A mostly helical surface rich in glutamine, glutamate and arginine poses a problem of desolvation: a binder must compensate for the water it strips from these polar groups, with only scattered hydrophobic side chains to grip. The site studied here is such a surface, on a YciI family protein from Telluribacter, and the binder is an antibody Fv. All structures and binding effects are computational predictions, not experimental measurements.

Target sequence: MLYVIHAYDYTDEQALQRRLEVRPQHLETVRQLKADGHFVIGGALLSPDDQMIGSMMVVDFADETSLRQWLDHDPYVQGRVWEKIDVKPFREAKV

Starting design: VH: QVQLQQSGAELVKPGASVKLSCKASGYTFDPAIINWVRQRPEQGLEWIGWIATFMPLPQYNEKFKGKATLTTDTSSSTAYMQLSRLTSEDSAVYFCARIDVGVSKHYWGQGTLVTVSA VL: DIVMTQSPATLSVTPGDRVSLSCRASQSVEIFVHWYQQKSHESPRLLIKYASTLESGIPSRFSGSGSGSDFTLSINSVEPEDVGVYYCQNVEESPFTFGAGTKLELK

Here is the predicted structure of the unmutated complex.
Amino acid sequence: MLYVIHAYDYTDEQALQRRLEVRPQHLETVRQLKADGHFVIGGALLSPDDQMIGSMMVVDFADETSLRQWLDHDPYVQGRVWEKIDVKPFREAKV
Amino acid sequence: QVQLQQSGAELVKPGASVKLSCKASGYTFDPAIINWVRQRPEQGLEWIGWIATFMPLPQYNEKFKGKATLTTDTSSSTAYMQLSRLTSEDSAVYFCARIDVGVSKHYWGQGTLVTVSA
Amino acid sequence: DIVMTQSPATLSVTPGDRVSLSCRASQSVEIFVHWYQQKSHESPRLLIKYASTLESGIPSRFSGSGSGSDFTLSINSVEPEDVGVYYCQNVEESPFTFGAGTKLELK
């Protein structure tokens, strides 16, 4: 089952710096997710001023419970980068 | 305010293992990221690896896989690096560097000298 | 692995000089470069993070610039206390390799 994840960063003065510091750990975790066949596409959400303010990912998990368990261990969750995480089942349009 | 105290100098024989410690004291924040860096005599800096206090998944420079093992003990604010099967090429100063992610502050320990001598 | 190439290897200066130290990455690292100073018998000290952001407590005579693969650390008026070795580090992708360093010394 595909899921789309919209994650929104904290908005305090240190939020961007915190994201930058944790980013290498997050990317390594995503590389492992991709190697395990769970990652479709993802990246940073940007403000109009080209600053990273969140993340979007499309992932493939058996169910939402297994996805939520994985998300709880994401460096961006554990490192206080993502404040809010929205998860929705997702169906790709065939074009 | 925050101080990183590393364990004392080690004088060991080839083939031994040592476990180095890096303890944070003062007002520290979790989460944190601890990096380990080697500096051999009169040489530059080599990144060994890192470990986060909030995850048990250390990452290593491939050069140090099998040589270094990184762990943390969050209850004591201490990070550890075990170095295995030491040779004379492992004689160096070993630094820990801590990032307190919640306040984005970077700290370095004083270094631990490891001397491997027959 | 990303190779960080620093030049020159050694730079001899007079107090008051404006100097620039070069660091080149073997592939793009965007802004993900840190700069450190290491004085004799001391631990490294972070000067500049993410190519251009000055670390808290570092004198304003230090500045960083660059993005992609070419980076510069500048000291606009060298002081005698600035003697030491300066390292750049890739922090974009593991392994987080350092350059070989530039030694800054007084004439």
């Amino acid at each position: 089952m595909l899921y789309v994840i919209h994650a929104y960063d904290y908005t305090d003065e240190q939020a961007l710096q915190r994201r930058l510091e944790v980013r290498p750990q997050h990317l390594e975790t995503v590389r492992q997710l991709k190697a395990d066949g769970h990652f479709v596409i993802g990246g940073a959400l940007l403000s109009p001023d080209d600053q990273m303010i969140g993340s979007m990912m499309v992932v493939d998990f058996a169910d939402e419970t297994s996805l939520r368990q994985w998300l709880d261990h994401d460096p961006y969750v554990q490192g206080r980068v993502w404040e809010k995480i929205d998860v929705k089942p997702f169906r790709e349009a065939k074009v | 305010q925050v101080q990183l105290q590393q364990s004392g100098a080690e004088l060991v024989k080839p083939g031994a293992s040592v476990k180095l410690s890096c303890k944070a004291s003062g007002y520290t924040f979790d989460p944190a990221i601890i990096n380990w860096v080697r500096q051999r005599p009169e040489q530059g800096l080599e990144w060994i690896g890192w470990i986060a206090t909030f995850m048990p998944l250390p990452q290593y420079n491939e050069k140090f896989k099998g040589k270094a093992t990184l762990t943390t003990d969050t209850s004591s604010s201490t990070a550890y690096m075990q170095l295995s099967r030491l040779t004379s090429e492992d004689s160096a100063v070993y630094f820990c560097a801590r990032i307190d992610v919640g306040v984005s502050k970077h700290y370095w320990g004083q270094g631990t000298l490891v001397t491997v001598s027959a | 692995d990303i190779v960080m190439t620093q030049s020159p290897a050694t730079l001899s200066v007079t107090p008051g000089d404006r100097v620039s130290l070069s660091c080149r990455a073997s592939q793009s690292v965007e802004i993900f470069v840190h700069w450190y100073q290491q004085k004799s018998h001391e631990s490294p000290r972070l000067l500049i993070k993410y190519a251009s952001t000055l670390e808290s407590g570092i004198p304003s005579r230090f500045s960083g610039s660059g993005s992609g693969s070419d980076f510069t650390l500048s000291i606009n008026s060298v002081e005698p206390e600035d003697v030491g070795v300066y390292y750049c580090q890739n922090v974009e992708e593991s392994p987080f390799t350092f350059g070989a360093g530039t030694k800054l010394e007084l004439k």

Binder residues are labelled HC (heavy chain) or LC (light chain) and numbered sequentially along each chain, not by an antibody scheme. Each mutant is made from, and compared with, the best design so far, called the parent.

Initially, HC Trp50, Phe54 and Met55 of CDR-H2 together cover target Val22, Gln25, Pro75, Gln78 and Gly79. CDR-H3 follows the target helix from Gln14 to Val22. LC Phe32, Tyr50 and Phe96 place aromatic rings around target Leu20, Arg23 and Pro24, while LC Glu92 forms a salt bridge with target Arg23.

The first mutant, HC Pro31 to Lys with HC Met55 to Leu, is predicted to strengthen binding and becomes the parent. The proline only grazes target Gln78 and Gly79, whereas lysine, which can donate hydrogen bonds, makes one to the Gln78 backbone. The leucine keeps methionine's contact with target Pro75 and adds Gln25. Target Glu21 gains a hydrogen bond with the HC Gly102 backbone, while its own backbone loses one with LC Tyr50. Neither mutation can be credited separately.

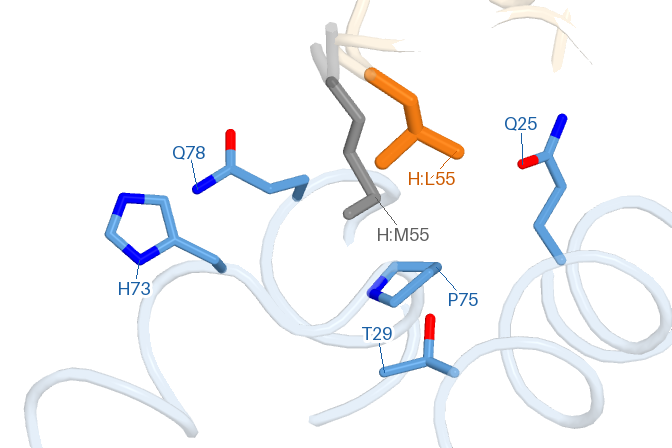
HC Met55 to Leu near target Gln25, His73 and Pro75, with the old side chain gray, the new one orange and target residues blue. In every panel, a dashed line is a polar contact in that particular model; the text goes by what most predictions agree on, which may be fewer bonds.

Combining HC Trp50 to Val, HC Phe54 to Leu and LC Phe32 to Asp has a strongly negative predicted effect. In the parent, the three rings lie against target Gln25, the Val22/Gln78/Gly79 patch and the Leu20/Arg23 pair, respectively. The mutant cannot be placed reliably on the target, so lost aromatic surface is only a plausible cause.

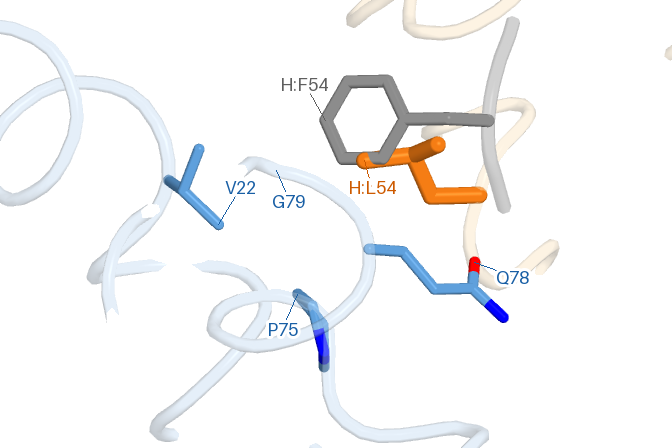
HC Phe54 to Leu beside target Val22, Pro75, Gln78 and Gly79.

HC Asp100 to Leu with LC Glu93 to Asp is predicted to be very harmful. The original residues make only glancing contact with target Glu21 and Arg31, respectively, and the mutant has no dependable binding geometry. These sparse contacts do not explain so large a loss.

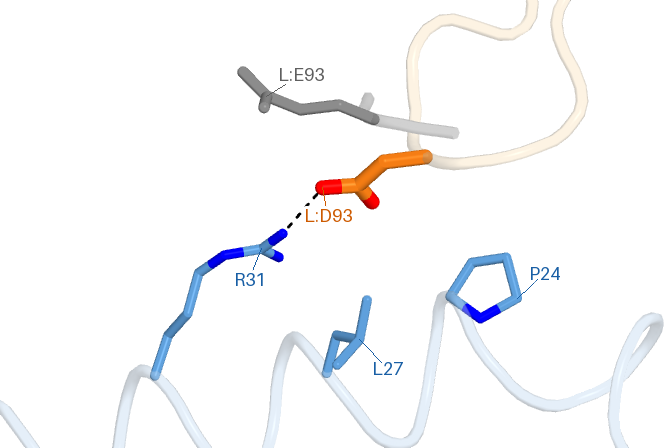
LC Glu93 to Asp with target Pro24, Leu27 and Arg31.

Together, HC Lys31 to Tyr, HC Gln59 to Ile and HC Ile99 to Leu are predicted to be roughly neutral, and the parent is kept. Tyrosine hydrogen-bonds to the target backbone at Gly79 instead of Gln78 and rests against Arg18 and Gly79. HC Ile59 turns a marginal contact with target Glu28 into packing against Gln25 and Glu28, while HC Leu99 still meets target Glu21. The HC Leu57 backbone also gains a hydrogen bond to target Gln25. Extra contacts thus need not improve predicted binding.

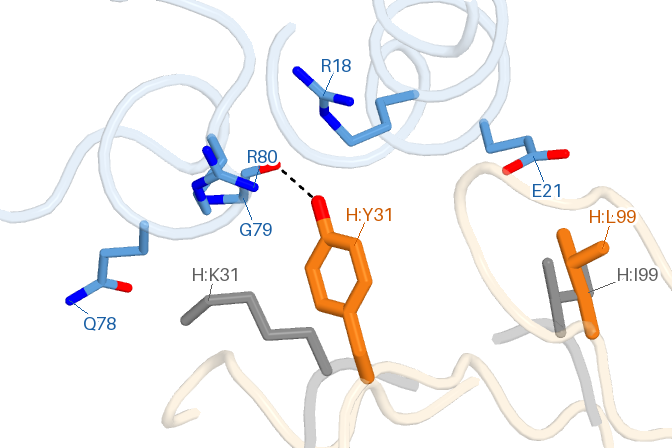
HC Lys31 to Tyr and HC Ile99 to Leu among target Arg18, Glu21, Gln78 and Gly79.

A mutant carrying HC Phe54 to Val, HC Asp100 to Glu and HC Ser104 to Ile is predicted to weaken binding greatly. Its placement is uncertain, leaving only the parent's contacts as evidence. Valine may be too short to span target Val22, Gln78 and Gly79, and isoleucine may fit poorly where serine meets target Gln17. The longer acid near target Glu21 could also contribute.

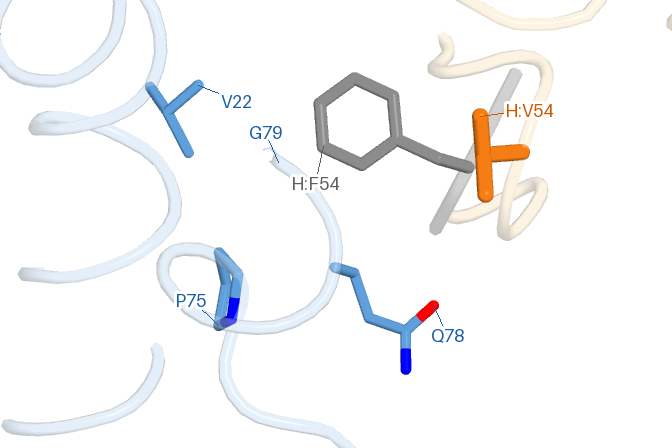
HC Phe54 to Val, superimposed on the parent's pose, with target Val22, Pro75, Gln78 and Gly79.

For HC Ala52 to Leu with LC Val91 to Leu, the predicted effect is positive, and both are carried forward. Alanine has no stable target contact, but the longer HC Leu52 reaches target Gln25 and Pro75, plausibly filling a gap. LC residue 91 stays at the fringe of target Pro24, although its contribution cannot be excluded. Meanwhile, HC Leu55 trades target Gln25 for His73, HC Phe54 leaves target Val22, and the LC Glu92 backbone gains a hydrogen bond to target Arg31.

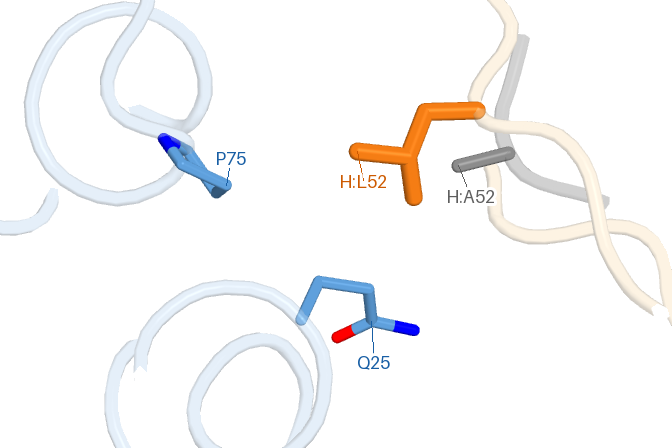
HC Ala52 to Leu next to target Gln25 and Pro75.

Introducing HC Leu52 to His, HC Val101 to Asn and HC Val103 to Tyr is predicted to be severely harmful. No trustworthy complex emerges. The first two mutations put polar groups where aliphatic side chains meet target Gln25/Pro75 and Arg18/Val22, which may carry a desolvation cost. The third adds bulk at a position with no persistent target contact.

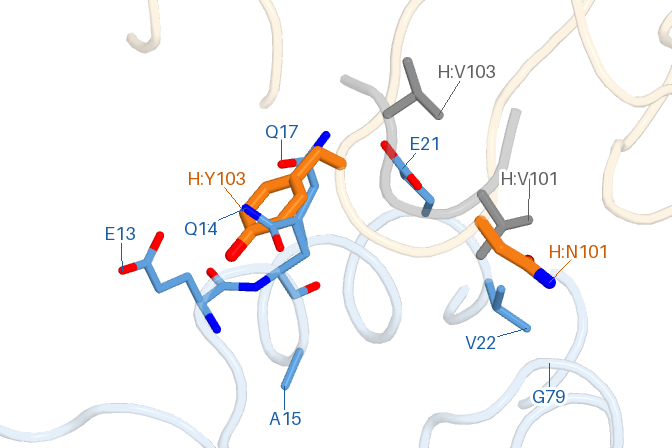
HC Val101 to Asn and HC Val103 to Tyr, overlaid on the parent's pose, near target Gln14, Gln17, Glu21 and Val22.

The combination of HC Pro58 to Ser, HC Val103 to Thr and HC Ser104 to Thr is predicted to strengthen binding greatly, giving a new parent. HC Ser104 contacts and hydrogen-bonds to target Gln17; threonine gives up that bond but nestles against Gln17, Arg18 and Glu21, perhaps through its extra methyl group. HC residues 58 and 103 now brush target Glu28 and Gln14, respectively. HC Gln59 gains a hydrogen bond to target Glu28, and HC Leu57 and Val101 gain packing as HC Ile33, Trp50 and Leu52 lose some. The benefit may therefore be spread across the interface.

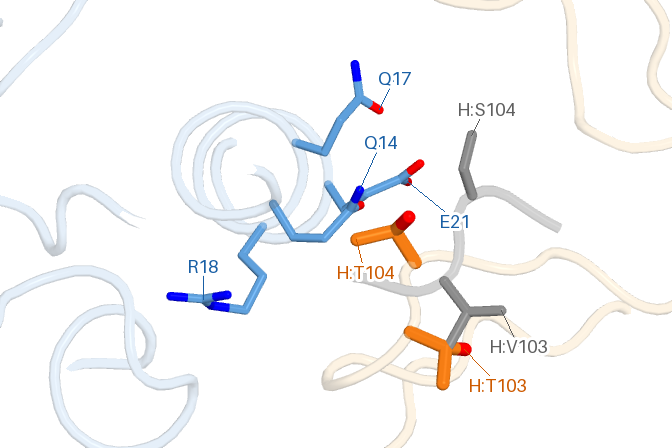
HC Ser104 to Thr and HC Val103 to Thr alongside target Gln14, Gln17, Arg18 and Glu21.

With HC Leu55 to Lys and HC His106 to Tyr, the predicted effect is large and negative. Leucine sits against target His73, Pro75 and Gln78, whereas lysine only skims Thr29, Trp70 and His73. HC Lys31 also loses its hydrogen bond to the target Gln78 backbone. Because tyrosine preserves histidine's hydrogen bond and packing with target Glu21, the charge at HC position 55 is the likelier cause.

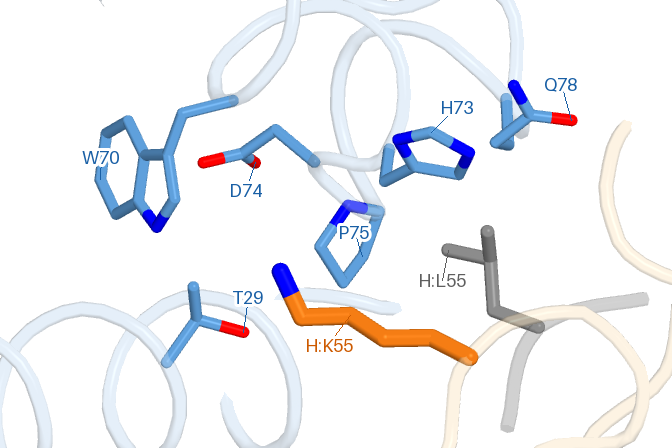
HC Leu55 to Lys amid target Thr29, Trp70, His73, Pro75 and Gln78.

HC Lys31 to His, HC Phe54 to Tyr and LC Phe32 to Gln are jointly predicted to weaken binding sharply. Histidine keeps a hydrogen bond to target Gln78 but not the one to its backbone, and tyrosine contacts Gln78 as phenylalanine does. Glutamine scarcely engages target Leu20 and Arg23, suggesting that their aliphatic portions prefer a ring. HC Ile99 and His106 also lose packing against target Glu21.

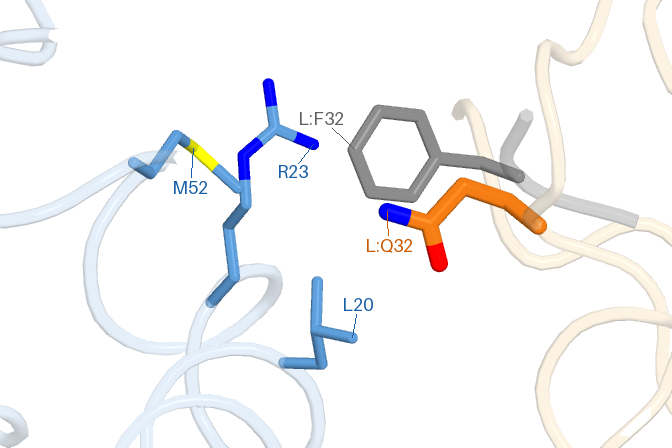
LC Phe32 to Gln beside target Leu20, Arg23 and Met52.

Pairing HC Trp50 to Ile with HC Leu57 to Asp is predicted to be highly harmful. Tryptophan spans target Gln25 and Glu28, but isoleucine reaches only Gln25. Aspartate gives up leucine's contact with target Gln25 for faint ones with Thr29 and Pro75, and its charge may be unwelcome near Glu28. Some packing is gained elsewhere, but the salt bridge between LC Lys49 and target Glu21 disappears.

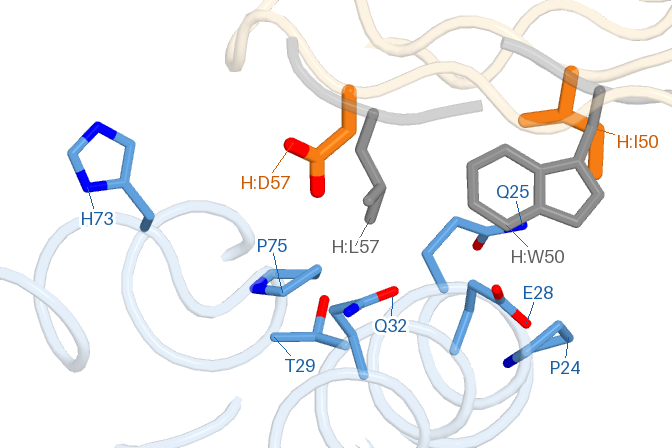
HC Leu57 to Asp and HC Trp50 to Ile around target Gln25, Glu28, Thr29 and Pro75.

The predicted effect of HC Ile34 to Val with HC Leu55 to Ala is negative. Neither residue at HC position 34 engages the target consistently. Alanine reduces leucine's coverage of target His73, Pro75 and Gln78 to a slight touch on His73, suggesting that this position needs reach as well as hydrophobicity. HC Leu57 and Ile99 also lose contact with target Gln25 and Glu21, respectively.

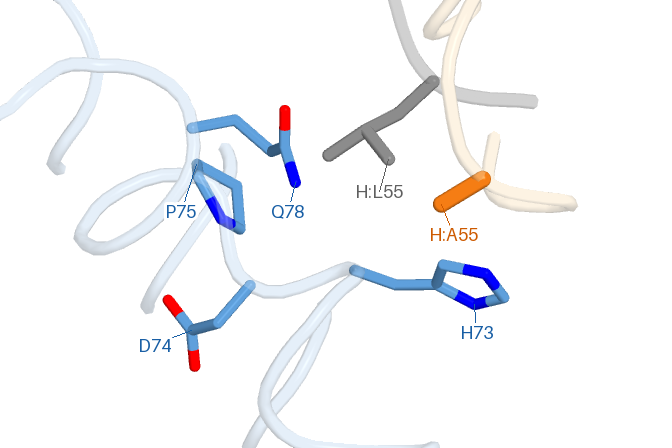
HC Leu55 to Ala with target His73, Asp74, Pro75 and Gln78.

A mutant with HC Thr28 to Val, HC Gly102 to Pro and LC Glu55 to Val is predicted to be helpful and replaces the parent. Proline, like glycine, only grazes target Arg18, and the other two positions lack stable target contacts before and after. HC Leu52 regains target Pro75, but direct contacts explain little. Proline may stiffen CDR-H3, although that idea is untested.

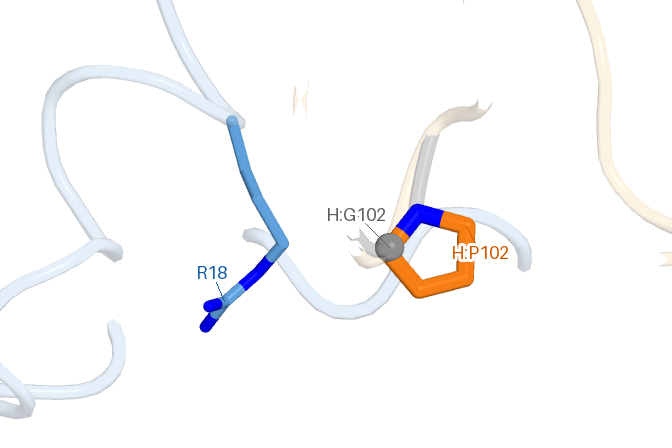
HC Gly102 to Pro near target Arg18.

Changing HC Leu52 to Phe and LC Phe96 to Tyr is predicted to weaken binding substantially. The partners stay the same: target Gln25 and Pro75 for the first position, and target Pro24 for the second. The contacts thus leave the loss unexplained, though either larger side chain might strain a close fit.

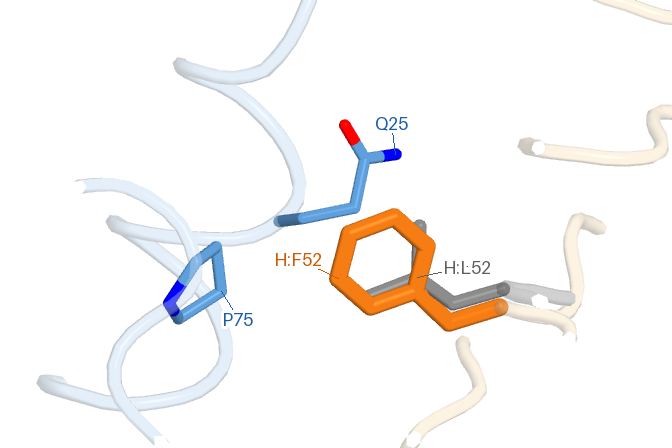
HC Leu52 to Phe beside target Gln25 and Pro75.

For HC Leu52 to Arg, HC Leu55 to Phe and HC Thr103 to Ser, the predicted effect is strongly negative. The mutant yields no reliable bound arrangement. The parent's two leucines share target Pro75, where added charge and bulk may be hard to accommodate, while the threonine has only a peripheral contact with target Gln14.

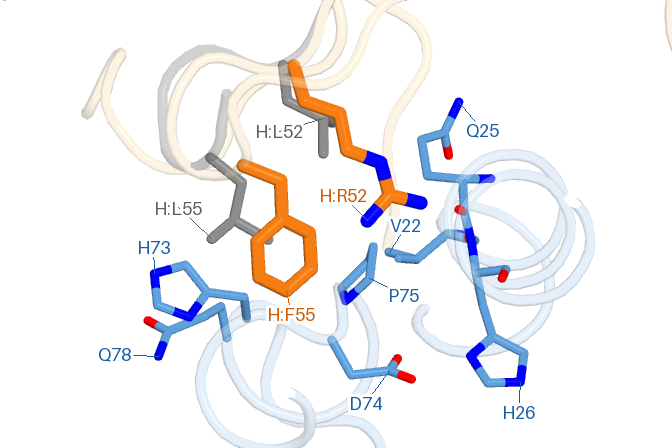
HC Leu52 to Arg and HC Leu55 to Phe, superimposed on the parent's pose, with target Gln25, His73, Pro75 and Gln78.

The best design overall carries HC Val28, Lys31, Leu52, Leu55, Ser58, Pro102, Thr103 and Thr104, with LC Val55 and Leu91. It is predicted to bind far better than the starting design, and its interface is modelled with confidence.

Final design: VH: QVQLQQSGAELVKPGASVKLSCKASGYVFDKAIINWVRQRPEQGLEWIGWILTFLPLSQYNEKFKGKATLTTDTSSSTAYMQLSRLTSEDSAVYFCARIDVPTTKHYWGQGTLVTVSA VL: DIVMTQSPATLSVTPGDRVSLSCRASQSVEIFVHWYQQKSHESPRLLIKYASTLVSGIPSRFSGSGSGSDFTLSINSVEPEDVGVYYCQNLEESPFTFGAGTKLELK

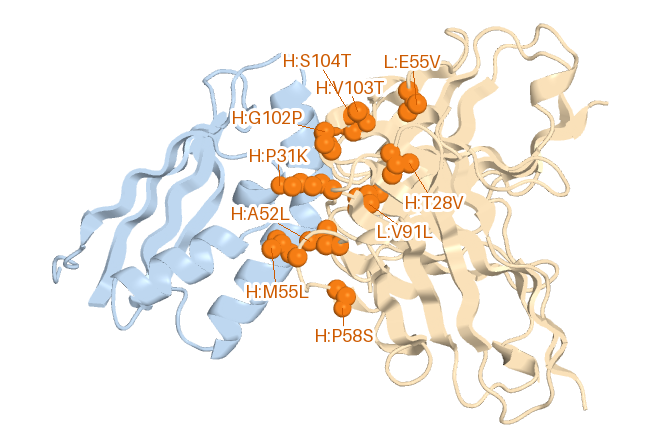
The final complex, with the target pale blue, the binder pale orange and side chains that differ from the start as orange spheres.

The predictions favor a binder that lays nonpolar surface against this polar site and adds well-placed hydrogen bonds and salt bridges. Around target Gln25, His73, Pro75 and Gln78, they favor medium-sized aliphatic side chains, namely leucines at HC 52, 55 and 57, flanked by aromatic HC Trp50 and Phe54. LC Phe32 and Phe96 supply rings for target Leu20, Arg23 and Pro24. HC position 31 appears to suit a residue that hydrogen-bonds to the target backbone at Gln78 or Gly79, while compact HC Val101 and Thr104 fit the target helix from Gln17 to Val22.

Key target charges also have partners in the model: target Glu21 with HC His106, LC Lys49 and LC Tyr50, target Arg23 with LC Glu92, and target Glu28 with HC Gln59. The predictions disfavor replacing the interface aromatics with smaller side chains, or exchanging the CDR-H2 leucines for charged, aromatic or very small residues. Because every mutant combines mutations, these preferences at individual positions remain inferences.